The target is the DUF6894 domain-containing protein from unclassified Bosea.

Target sequence, possibly one domain of the protein: MPNYKITTESDHGRDDSDERIKFPDAKAAADDAQIALTEMARDRMPNGERARFGVEIEDEKGKRIYRASLDFKAEAGEEVERDAKARKQKKRESS

Starting binder, a nanobody, with residues numbered sequentially along the chain: EVQLVESGGGLVQPGGSLRLSCAASGFTSSFSTVAWFRQAPGKEREGVSGIRTIGGSTYYADSVKGRFTISSDNAKNTVYLQMNSLRPEDTAVYYCARVVGYNSDRGDPEKYDYWGKGTLVTVSS

Here is the predicted structure of the unmutated complex.
Amino acid sequence: MPNYKITTESDHGRDDSDERIKFPDAKAAADDAQIALTEMARDRMPNGERARFGVEIEDEKGKRIYRASLDFKAEAGEEVERDAKARKQKKRESS
Amino acid sequence: EVQLVESGGGLVQPGGSLRLSCAASGFTSSFSTVAWFRQAPGKEREGVSGIRTIGGSTYYADSVKGRFTISSDNAKNTVYLQMNSLRPEDTAVYYCARVVGYNSDRGDPEKYDYWGKGTLVTVSS
């Protein structure tokens, strides 16, 4: 019955439509928003890059009642190997 | 596994009608945009129509307004495109696409994360 505004954000854009969605309560809206956040990440993350995703909920009075985000960062094996070699070199120089 | 499967394509005469279906599986969020795109041979893929699956707001390309109707059956996780008064220039492969939380560039194919394999619509006398 209550109406909620759900705003989502990613590197490719922001959904800030004034359209509102009915949920039985705030917990149901938050649970759906968490699922939406994970689906955004699943859809975008296997690209080997940094990504940021966010979701926000407003209640009928416009009060922000929930916010969640995911930050993802990965590095290629060549970068990982270079970091390991650089770490070994620094340890030798300091000892 | 996340899948979008189009169906309902076929051969139809000008002035005829077809209804396309886009069945989704592996999606659990209520909040998404599903859109139809089409691509004719030698042309770029273009947006046709889209719907926010909850709340029901829609958009239509100017070339299809008044002839095509998009709708959603959330219980079946399926989006429909009713195509009436079909013309030869509507001939194309029709694709459905999905994205979570997309609003301002609904006709931009780069904004969509999942795509079906397409269904062919041929309008010919």

Every structure and every binding effect described here is a computed inference; none has been observed in an experiment.

Problem: The starting design is the first running best. Take F31I/R98L, which trades an aromatic side chain in CDR1 and a positive charge in CDR3 for plain aliphatic ones. Does the variant gain or lose?

Solution: It ranks lower in the predictions, and the starting design stays the running best. Neither binder has a pose the model trusts, before or after the edits, so no contact can explain the drop, and the two edits can't be told apart.

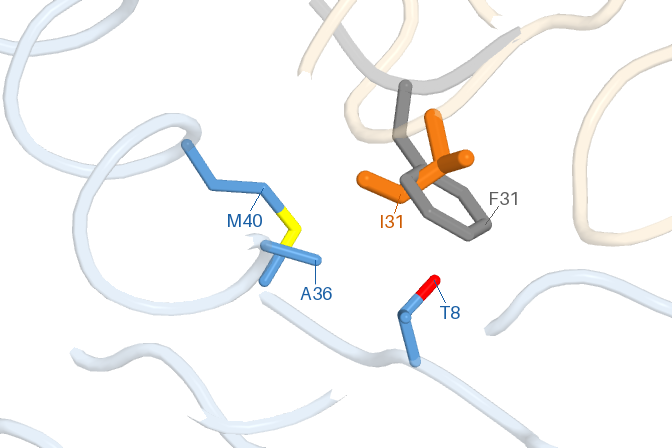
F31I in CDR1 of the binder, with the old side chain gray, the new one orange and target residues T8, A36 and M40 blue. In every panel, a dashed line is a polar contact in that particular model; some don't hold up in repeat predictions, and the text doesn't count them.

Problem: Now S29R alone, again on the starting design. A small polar CDR1 side chain becomes long and positively charged. What follows?

Solution: Computed binding stays about level, and the edit is not carried forward. There is still no reliable pose on either side of the comparison, so the contacts are silent on what either residue does.

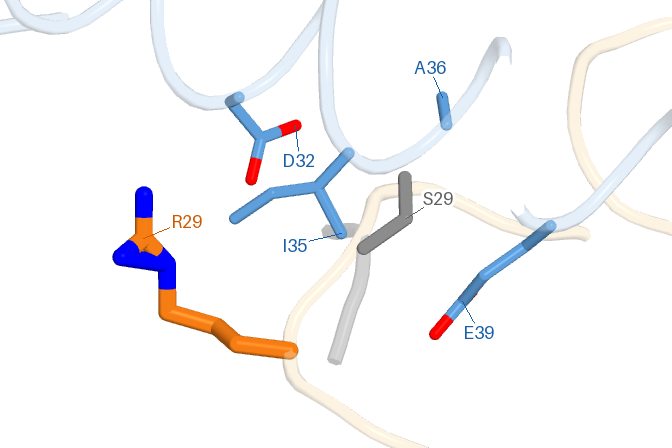
S29R in CDR1, with target residues D32, I35, A36 and E39.

Problem: Consider I54G/G107S on the starting design. CDR2 gives up a bulky greasy side chain for none at all, while CDR3 gains a small hydroxyl. How does this pair rank?

Solution: Far higher, by prediction, and it becomes the running best. The model now places the binder with contacts it can describe, yet the edited residues do little in them: G54 only brushes the target's I21, and S107 has no lasting contact. Perhaps losing bulk at 54 lets the loop settle, but the pair was edited together and the contacts don't settle the matter.

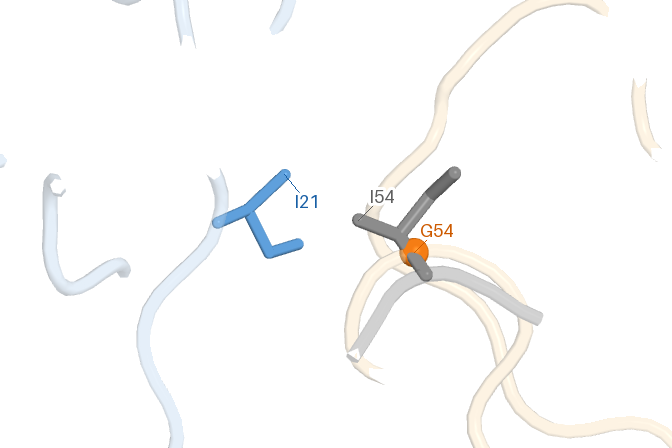
I54G in CDR2, with target residue I21.

Problem: On that new running best, try F31M/G54L/V100S/E110H. CDR1 loses an aromatic ring, CDR2 regains bulk, and CDR3 swaps valine for serine and an acid for histidine. Up or down?

Solution: Computed binding goes down sharply, and the running best stands. In it, F31 nestles against the target's I6, I21, F23, D32, A33 and A36, while V100 lies on A36, E39 and M40. G54 and E110 make only light contact, with I21 and H12. In the variant, the confident pose is gone altogether. Losing greasy surface at 31 and 100 is a plausible cause, though the edits can't be separated.

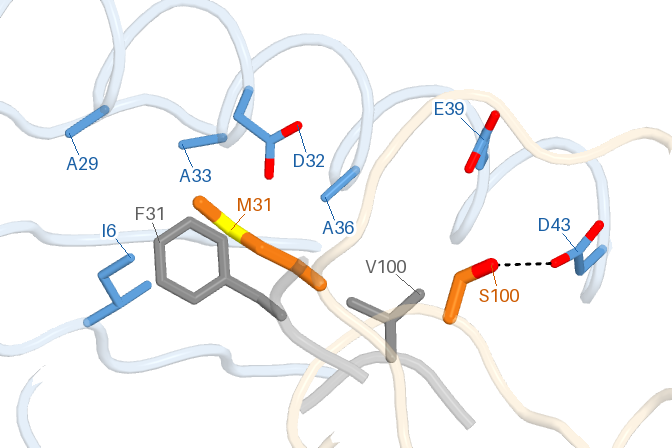
F31M in CDR1 and V100S in CDR3, with target residues I6, A29, D32, A33, A36, E39 and D43.

Problem: Next comes S30R/Y102L/N103L/S104K. CDR1 gains a positive charge, and a run of CDR3 becomes greasier and ends in a lysine. What is the verdict?

Solution: The predicted effect is positive, and all four edits join the running best. R30 keeps the backbone hydrogen bond to the target's D32 and the contact with I21, and adds F23. L102 moves from a light touch on D15 and S17 to firm packing against I6 and I21. L103 leaves H12 to graze D15 and S17. K104, where serine had no lasting contact, forms a salt bridge with D16. Some contacts elsewhere are lost, including a salt bridge from R52 to D15. Added charge pairing and greasy contact may outweigh that, but no single edit can claim the gain.

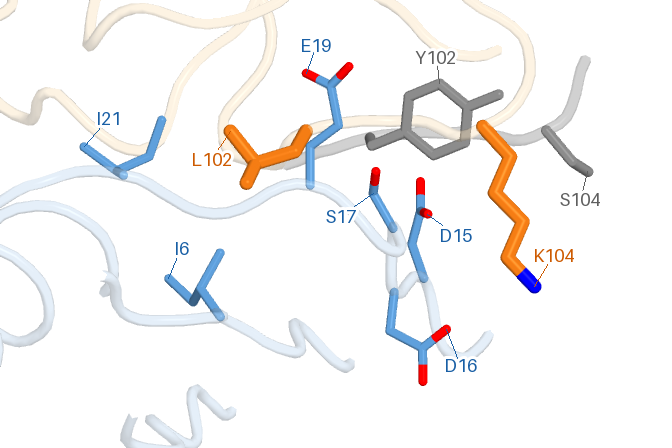
Y102L and S104K in CDR3, with target residues I6, D15, D16, S17, E19 and I21.

Problem: Suppose L102Y/K104T is applied to this running best. Tyrosine returns at 102, and 104 becomes small and uncharged. Does it matter?

Solution: Hardly: computed binding is about the same, and L102 and K104 are kept. Y102 holds on to I21 but exchanges I6 for S17, and T104 gives up the salt bridge with D16. Elsewhere, the binder's Y114 gains a hydrogen bond to D43 while R98 loses its salt bridge with E39. The gains and losses may roughly cancel.

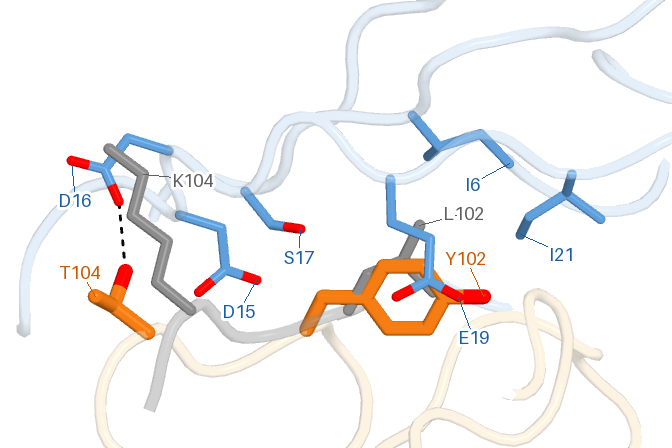
L102Y and K104T in CDR3, with target residues I6, D15, D16, S17, E19 and I21.

Problem: R98N is a single edit at the base of CDR3, replacing a long positive side chain with a shorter, neutral, polar one. How much does that change?

Solution: A great deal. The edit is predicted to diminish binding severely, and R98 stays. The arginine forms salt bridges with the target's E39 and D43, despite sitting near the like charge of R42. N98 has no lasting contact, and the binder's V2 and T28 also lose their packing on R42 and I35. The likely reason is the lost charge, since asparagine cannot form a salt bridge.

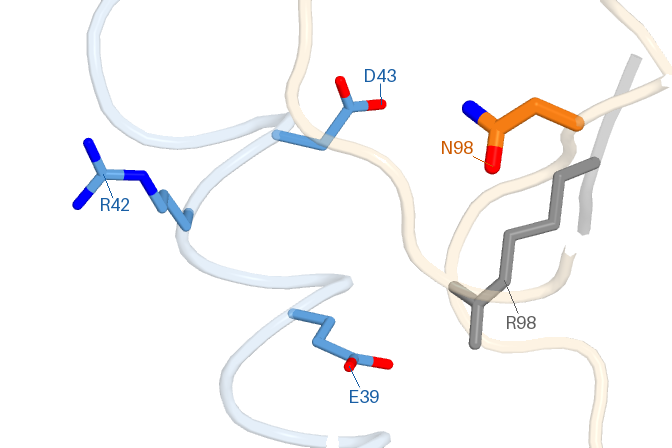
R98N in CDR3, with target residues E39, R42 and D43.

Problem: Y114R sits late in CDR3 and swaps an aromatic ring for a positive charge. Better or worse?

Solution: The variant ranks higher by prediction, and R114 is carried forward. Y114 made only slight contact with the target's D43, whereas R114 packs on it and forms a salt bridge. The arginine also lies near R42, a like charge, so the attraction to D43 probably outweighs that repulsion.

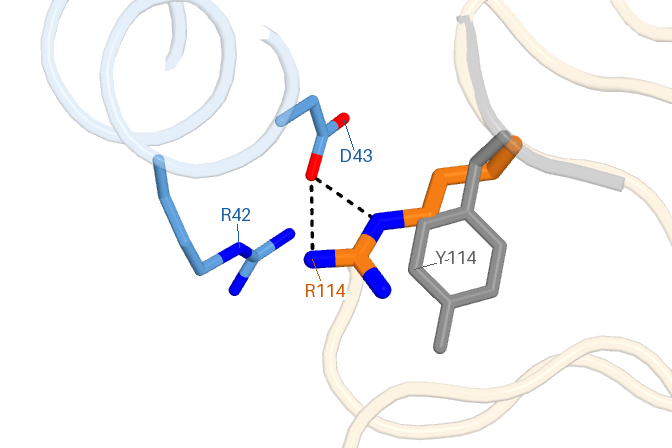
Y114R in CDR3, with target residues R42 and D43.

Problem: Four CDR3 edits arrive together in G101L/L102P/L103I/D113E. Glycine gains bulk, a leucine becomes a rigid proline, and the other two changes are conservative. Where does the variant land?

Solution: Much lower in the computed ranking, so the running best is unchanged. L101 actually gains packing on the target's I6, T8 and M40. P102, however, trades I21 for S17, I103 loses the backbone hydrogen bond to D15, and R98 loses its salt bridge with D43. E113 keeps its salt bridge with R44. A reshaped loop could explain the fall, but which edit is to blame remains open.

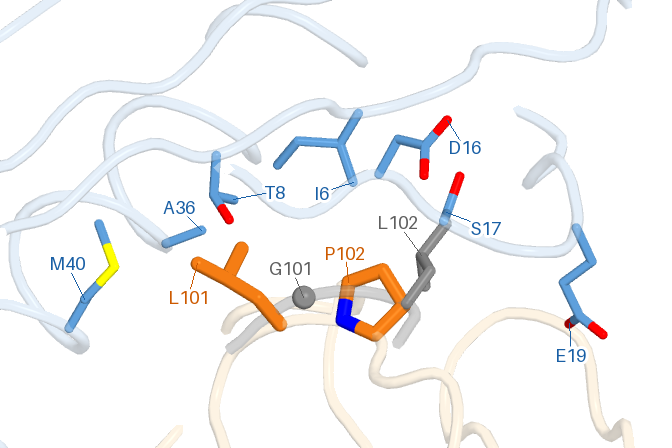
G101L and L102P in CDR3, with target residues I6, T8, D16, S17, E19, A36 and M40.

Problem: What if R30S/R114Y puts the starting residues back at these places in CDR1 and CDR3?

Solution: Computed binding goes down, and both arginines remain. S30 keeps the backbone hydrogen bond to the target's D32 but not the packing on I21 and F23. Y114 still packs on D43 without the salt bridge, and R98 loses its salt bridges with E39 and D43. Less charge pairing is a reasonable explanation. The earlier Y114R result fits it, while the share owed to R30 is unclear.

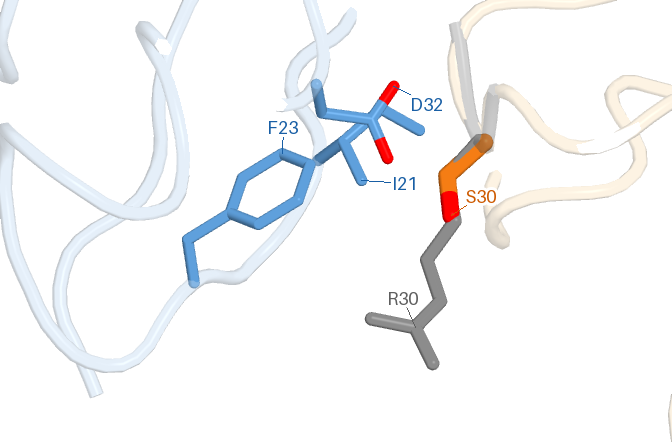
R30S in CDR1, with target residues I21, F23 and D32.

Problem: G26D/L102D places acids in CDR1 and in CDR3, the second replacing a greasy leucine. What does the prediction say?

Solution: The predicted effect is negative, and neither edit is kept. D26 loses the backbone hydrogen bond that G26 makes to the target's R42. D102 gives up I6 and I21 for hydrogen bonds to D15 and S17, and it lies near E19, another acid. Replacing greasy contact with like charge probably hurts, though the change at 26 clouds the case.

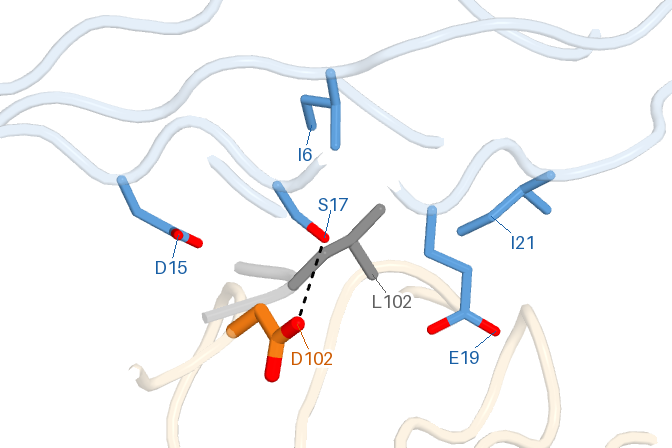
L102D in CDR3, with target residues I6, D15, S17, E19 and I21.

Problem: Back in CDR1, S29H exchanges a small polar residue for a larger ring, this time with a confident pose to examine. Does the binder profit?

Solution: No, it ranks lower by prediction, and S29 stays. The serine hydrogen-bonds to the target's D32, makes a backbone hydrogen bond to E39, and packs on I35 and A36. H29 keeps A36 and gains a side-chain hydrogen bond to E39, but loses D32 and I35. The larger ring seems a poorer fit in this snug spot.

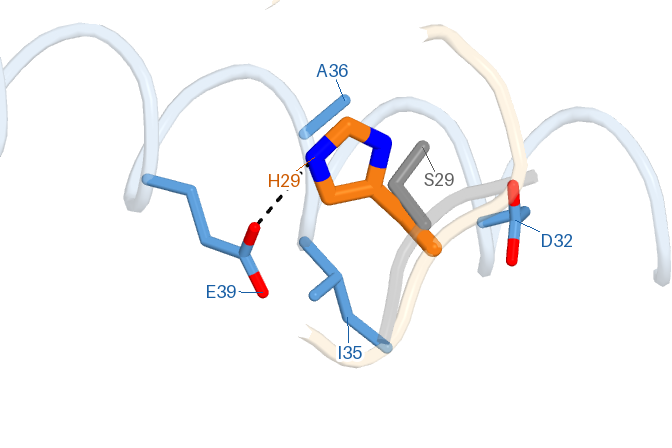
S29H in CDR1, with target residues D32, I35, A36 and E39.

Problem: T28I/S57H makes CDR1 greasier and gives CDR2 a bulkier ring. Which way does the ranking move?

Solution: Sharply down, in the model's estimate, leaving the running best as it was. T28 packs on the target's I35 and makes a backbone hydrogen bond to E39; I28 has no lasting contact. H57 still packs on E19 but loses the hydrogen bonds that S57 makes there. Lost polar contacts at both sites are the likeliest reason, with the blame undivided.

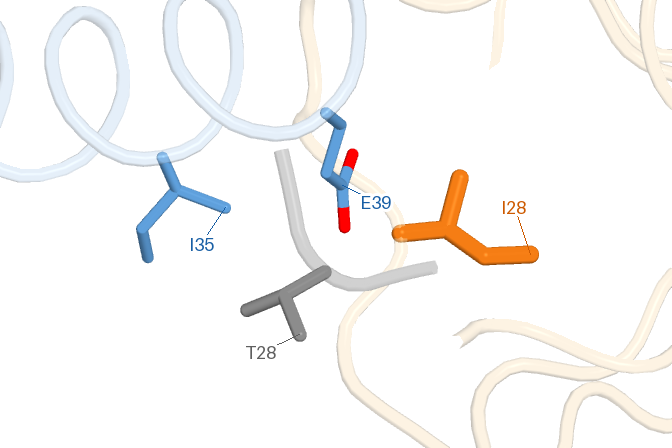
T28I in CDR1, with target residues I35 and E39.

Problem: F31Y/R98K/L103R/K111Y adds a hydroxyl in CDR1, swaps one positive charge for another at 98, and reworks two further CDR3 positions. Does it hold up?

Solution: It is predicted to diminish binding greatly, and nothing is carried forward. Even so, Y31 keeps most of the packing and gains a hydrogen bond to the backbone of the target's A29, while K98 keeps the salt bridges with E39 and D43. R103 loses the backbone hydrogen bond to D15, and T28 and G26 lose theirs to E39 and R42. These contacts don't account for so large a fall.

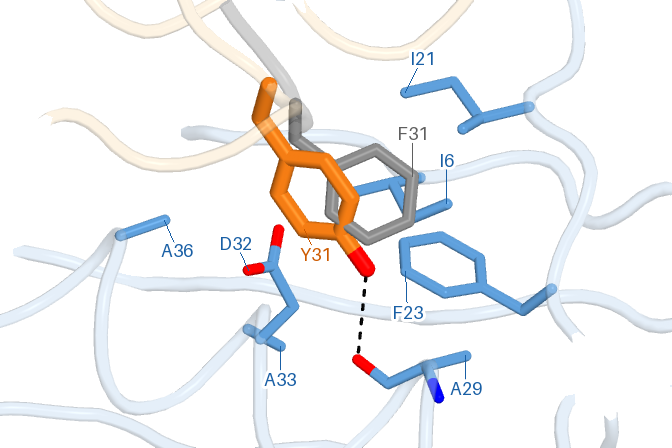
F31Y in CDR1, with target residues I6, I21, F23, A29, D32, A33 and A36.

Problem: D113I replaces an acid late in CDR3 with a greasy side chain. What is the effect?

Solution: Next to none: computed binding holds steady, and D113 is retained. I113 still packs on the target's D43 and R44. It loses the salt bridge with R44 but also escapes the like charge of D43, and the two may offset each other.

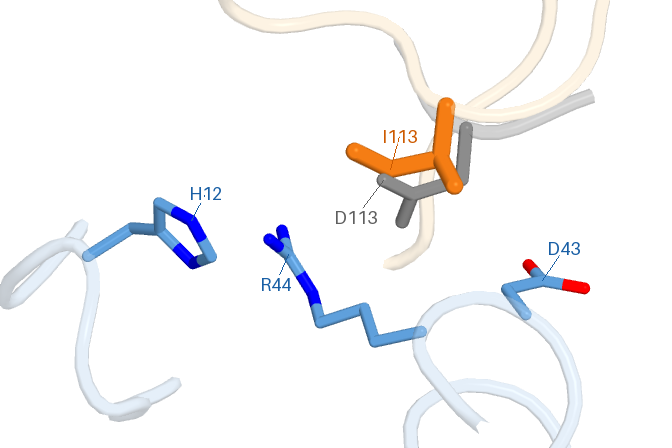
D113I in CDR3, with target residues H12, D43 and R44.

Problem: V99A merely trims a small greasy side chain in CDR3. Can that register?

Solution: Yes, the edit is predicted to boost binding, and A99 enters the running best. V99 only skims the target's R44, and A99 has no lasting contact at all. Nearby, K104 gains a backbone hydrogen bond to D15. Less bulk may let the loop sit better, but the contacts explain little of the gain.

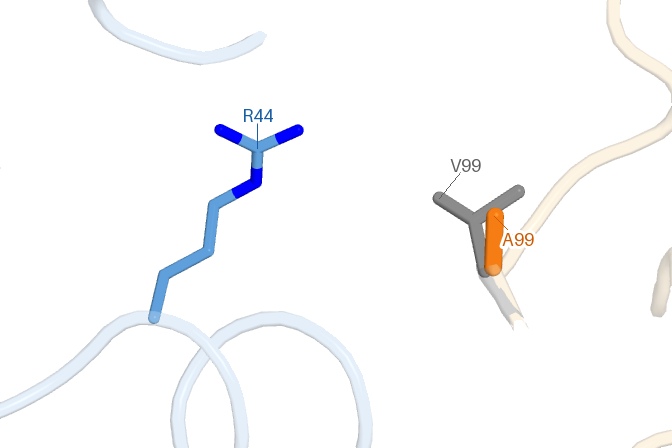
V99A in CDR3, with target residue R44.

Problem: L102F keeps CDR3 greasy at this position but makes it aromatic and larger. An improvement?

Solution: The variant ranks lower by prediction, so L102 stays. F102 still packs on the target's I6 and I21 and adds T8, with a backbone hydrogen bond there too. Meanwhile L103 loses its backbone hydrogen bond to D15, and R98 its salt bridge with E39. The larger ring may cost more around it than it gains.

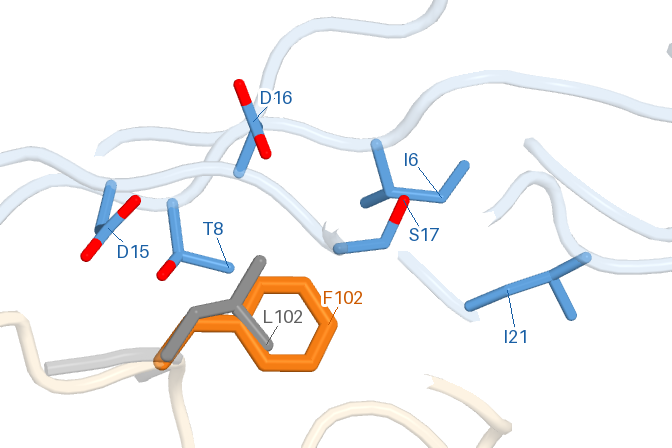
L102F in CDR3, with target residues I6, T8, D15, D16, S17 and I21.

Problem: L103P brings a rigid proline into CDR3. Does the loop tolerate it?

Solution: Apparently so, since computed binding is about unchanged, and L103 is kept. The backbone hydrogen bond to the target's D15 gives way to a faint touch on the same residue, while the binder's K111 gains a salt bridge with D15. That may make up for the loss.

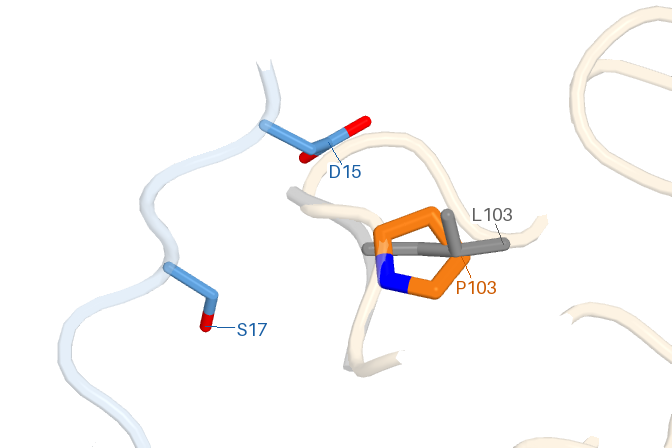
L103P in CDR3, with target residues D15 and S17.

The overall best is therefore the running best that carries I54G/G107S, S30R/Y102L/N103L/S104K, Y114R and V99A, predicted to bind far better than the starting design: EVQLVESGGGLVQPGGSLRLSCAASGFTSRFSTVAWFRQAPGKEREGVSGIRTGGGSTYYADSVKGRFTISSDNAKNTVYLQMNSLRPEDTAVYYCARAVGLLKDRSDPEKYDRWGKGTLVTVSS

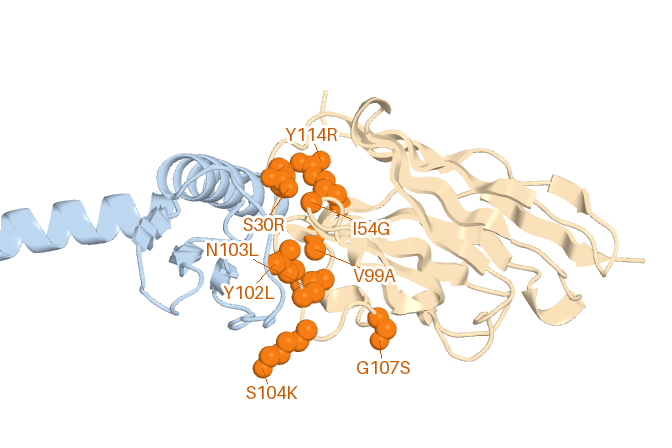
The whole final complex, with the target pale blue, the binder pale orange and the side chains that differ from the start shown as orange spheres.

What, then, does this target want from a binder? The predictions favor positive charge facing its acidic helix residues. Arginine at 98, by E39 and D43, has the clearest support, because asparagine alone is far worse; lysine keeps the salt bridges but was tried only in a poor combination. Arginine at 114, beside D43, is also favored over tyrosine.

They favor greasy contact too. F31 fills a patch formed by I6, I21, F23, A33 and I57, and every variant that replaces it ranks lower, though always alongside other edits. At 102, leucine suits I6 and I21: phenylalanine alone is worse, aspartate and proline fare badly in company, and tyrosine passes when paired with K104T. V100, against A36 and M40, is probably worth keeping, on thinner evidence.

CDR1 appears to want small polar residues at 28 and 29, where backbone hydrogen bonds reach E39. Histidine at 29 is unfavorable by itself, while the case against isoleucine at 28 is shared with S57H. Arginine at 30 adds packing on I21 and F23, but its own value is unproven. Little bulk is favored at 99, and perhaps at 54.

Other positions look forgiving: 113 accepts isoleucine, 103 accepts proline, and the salt bridge from K104 to D16 seems dispensable when 102 changes with it. The things to avoid are losing the charge at 98, putting an acid near E19, and crowding loops that already fit.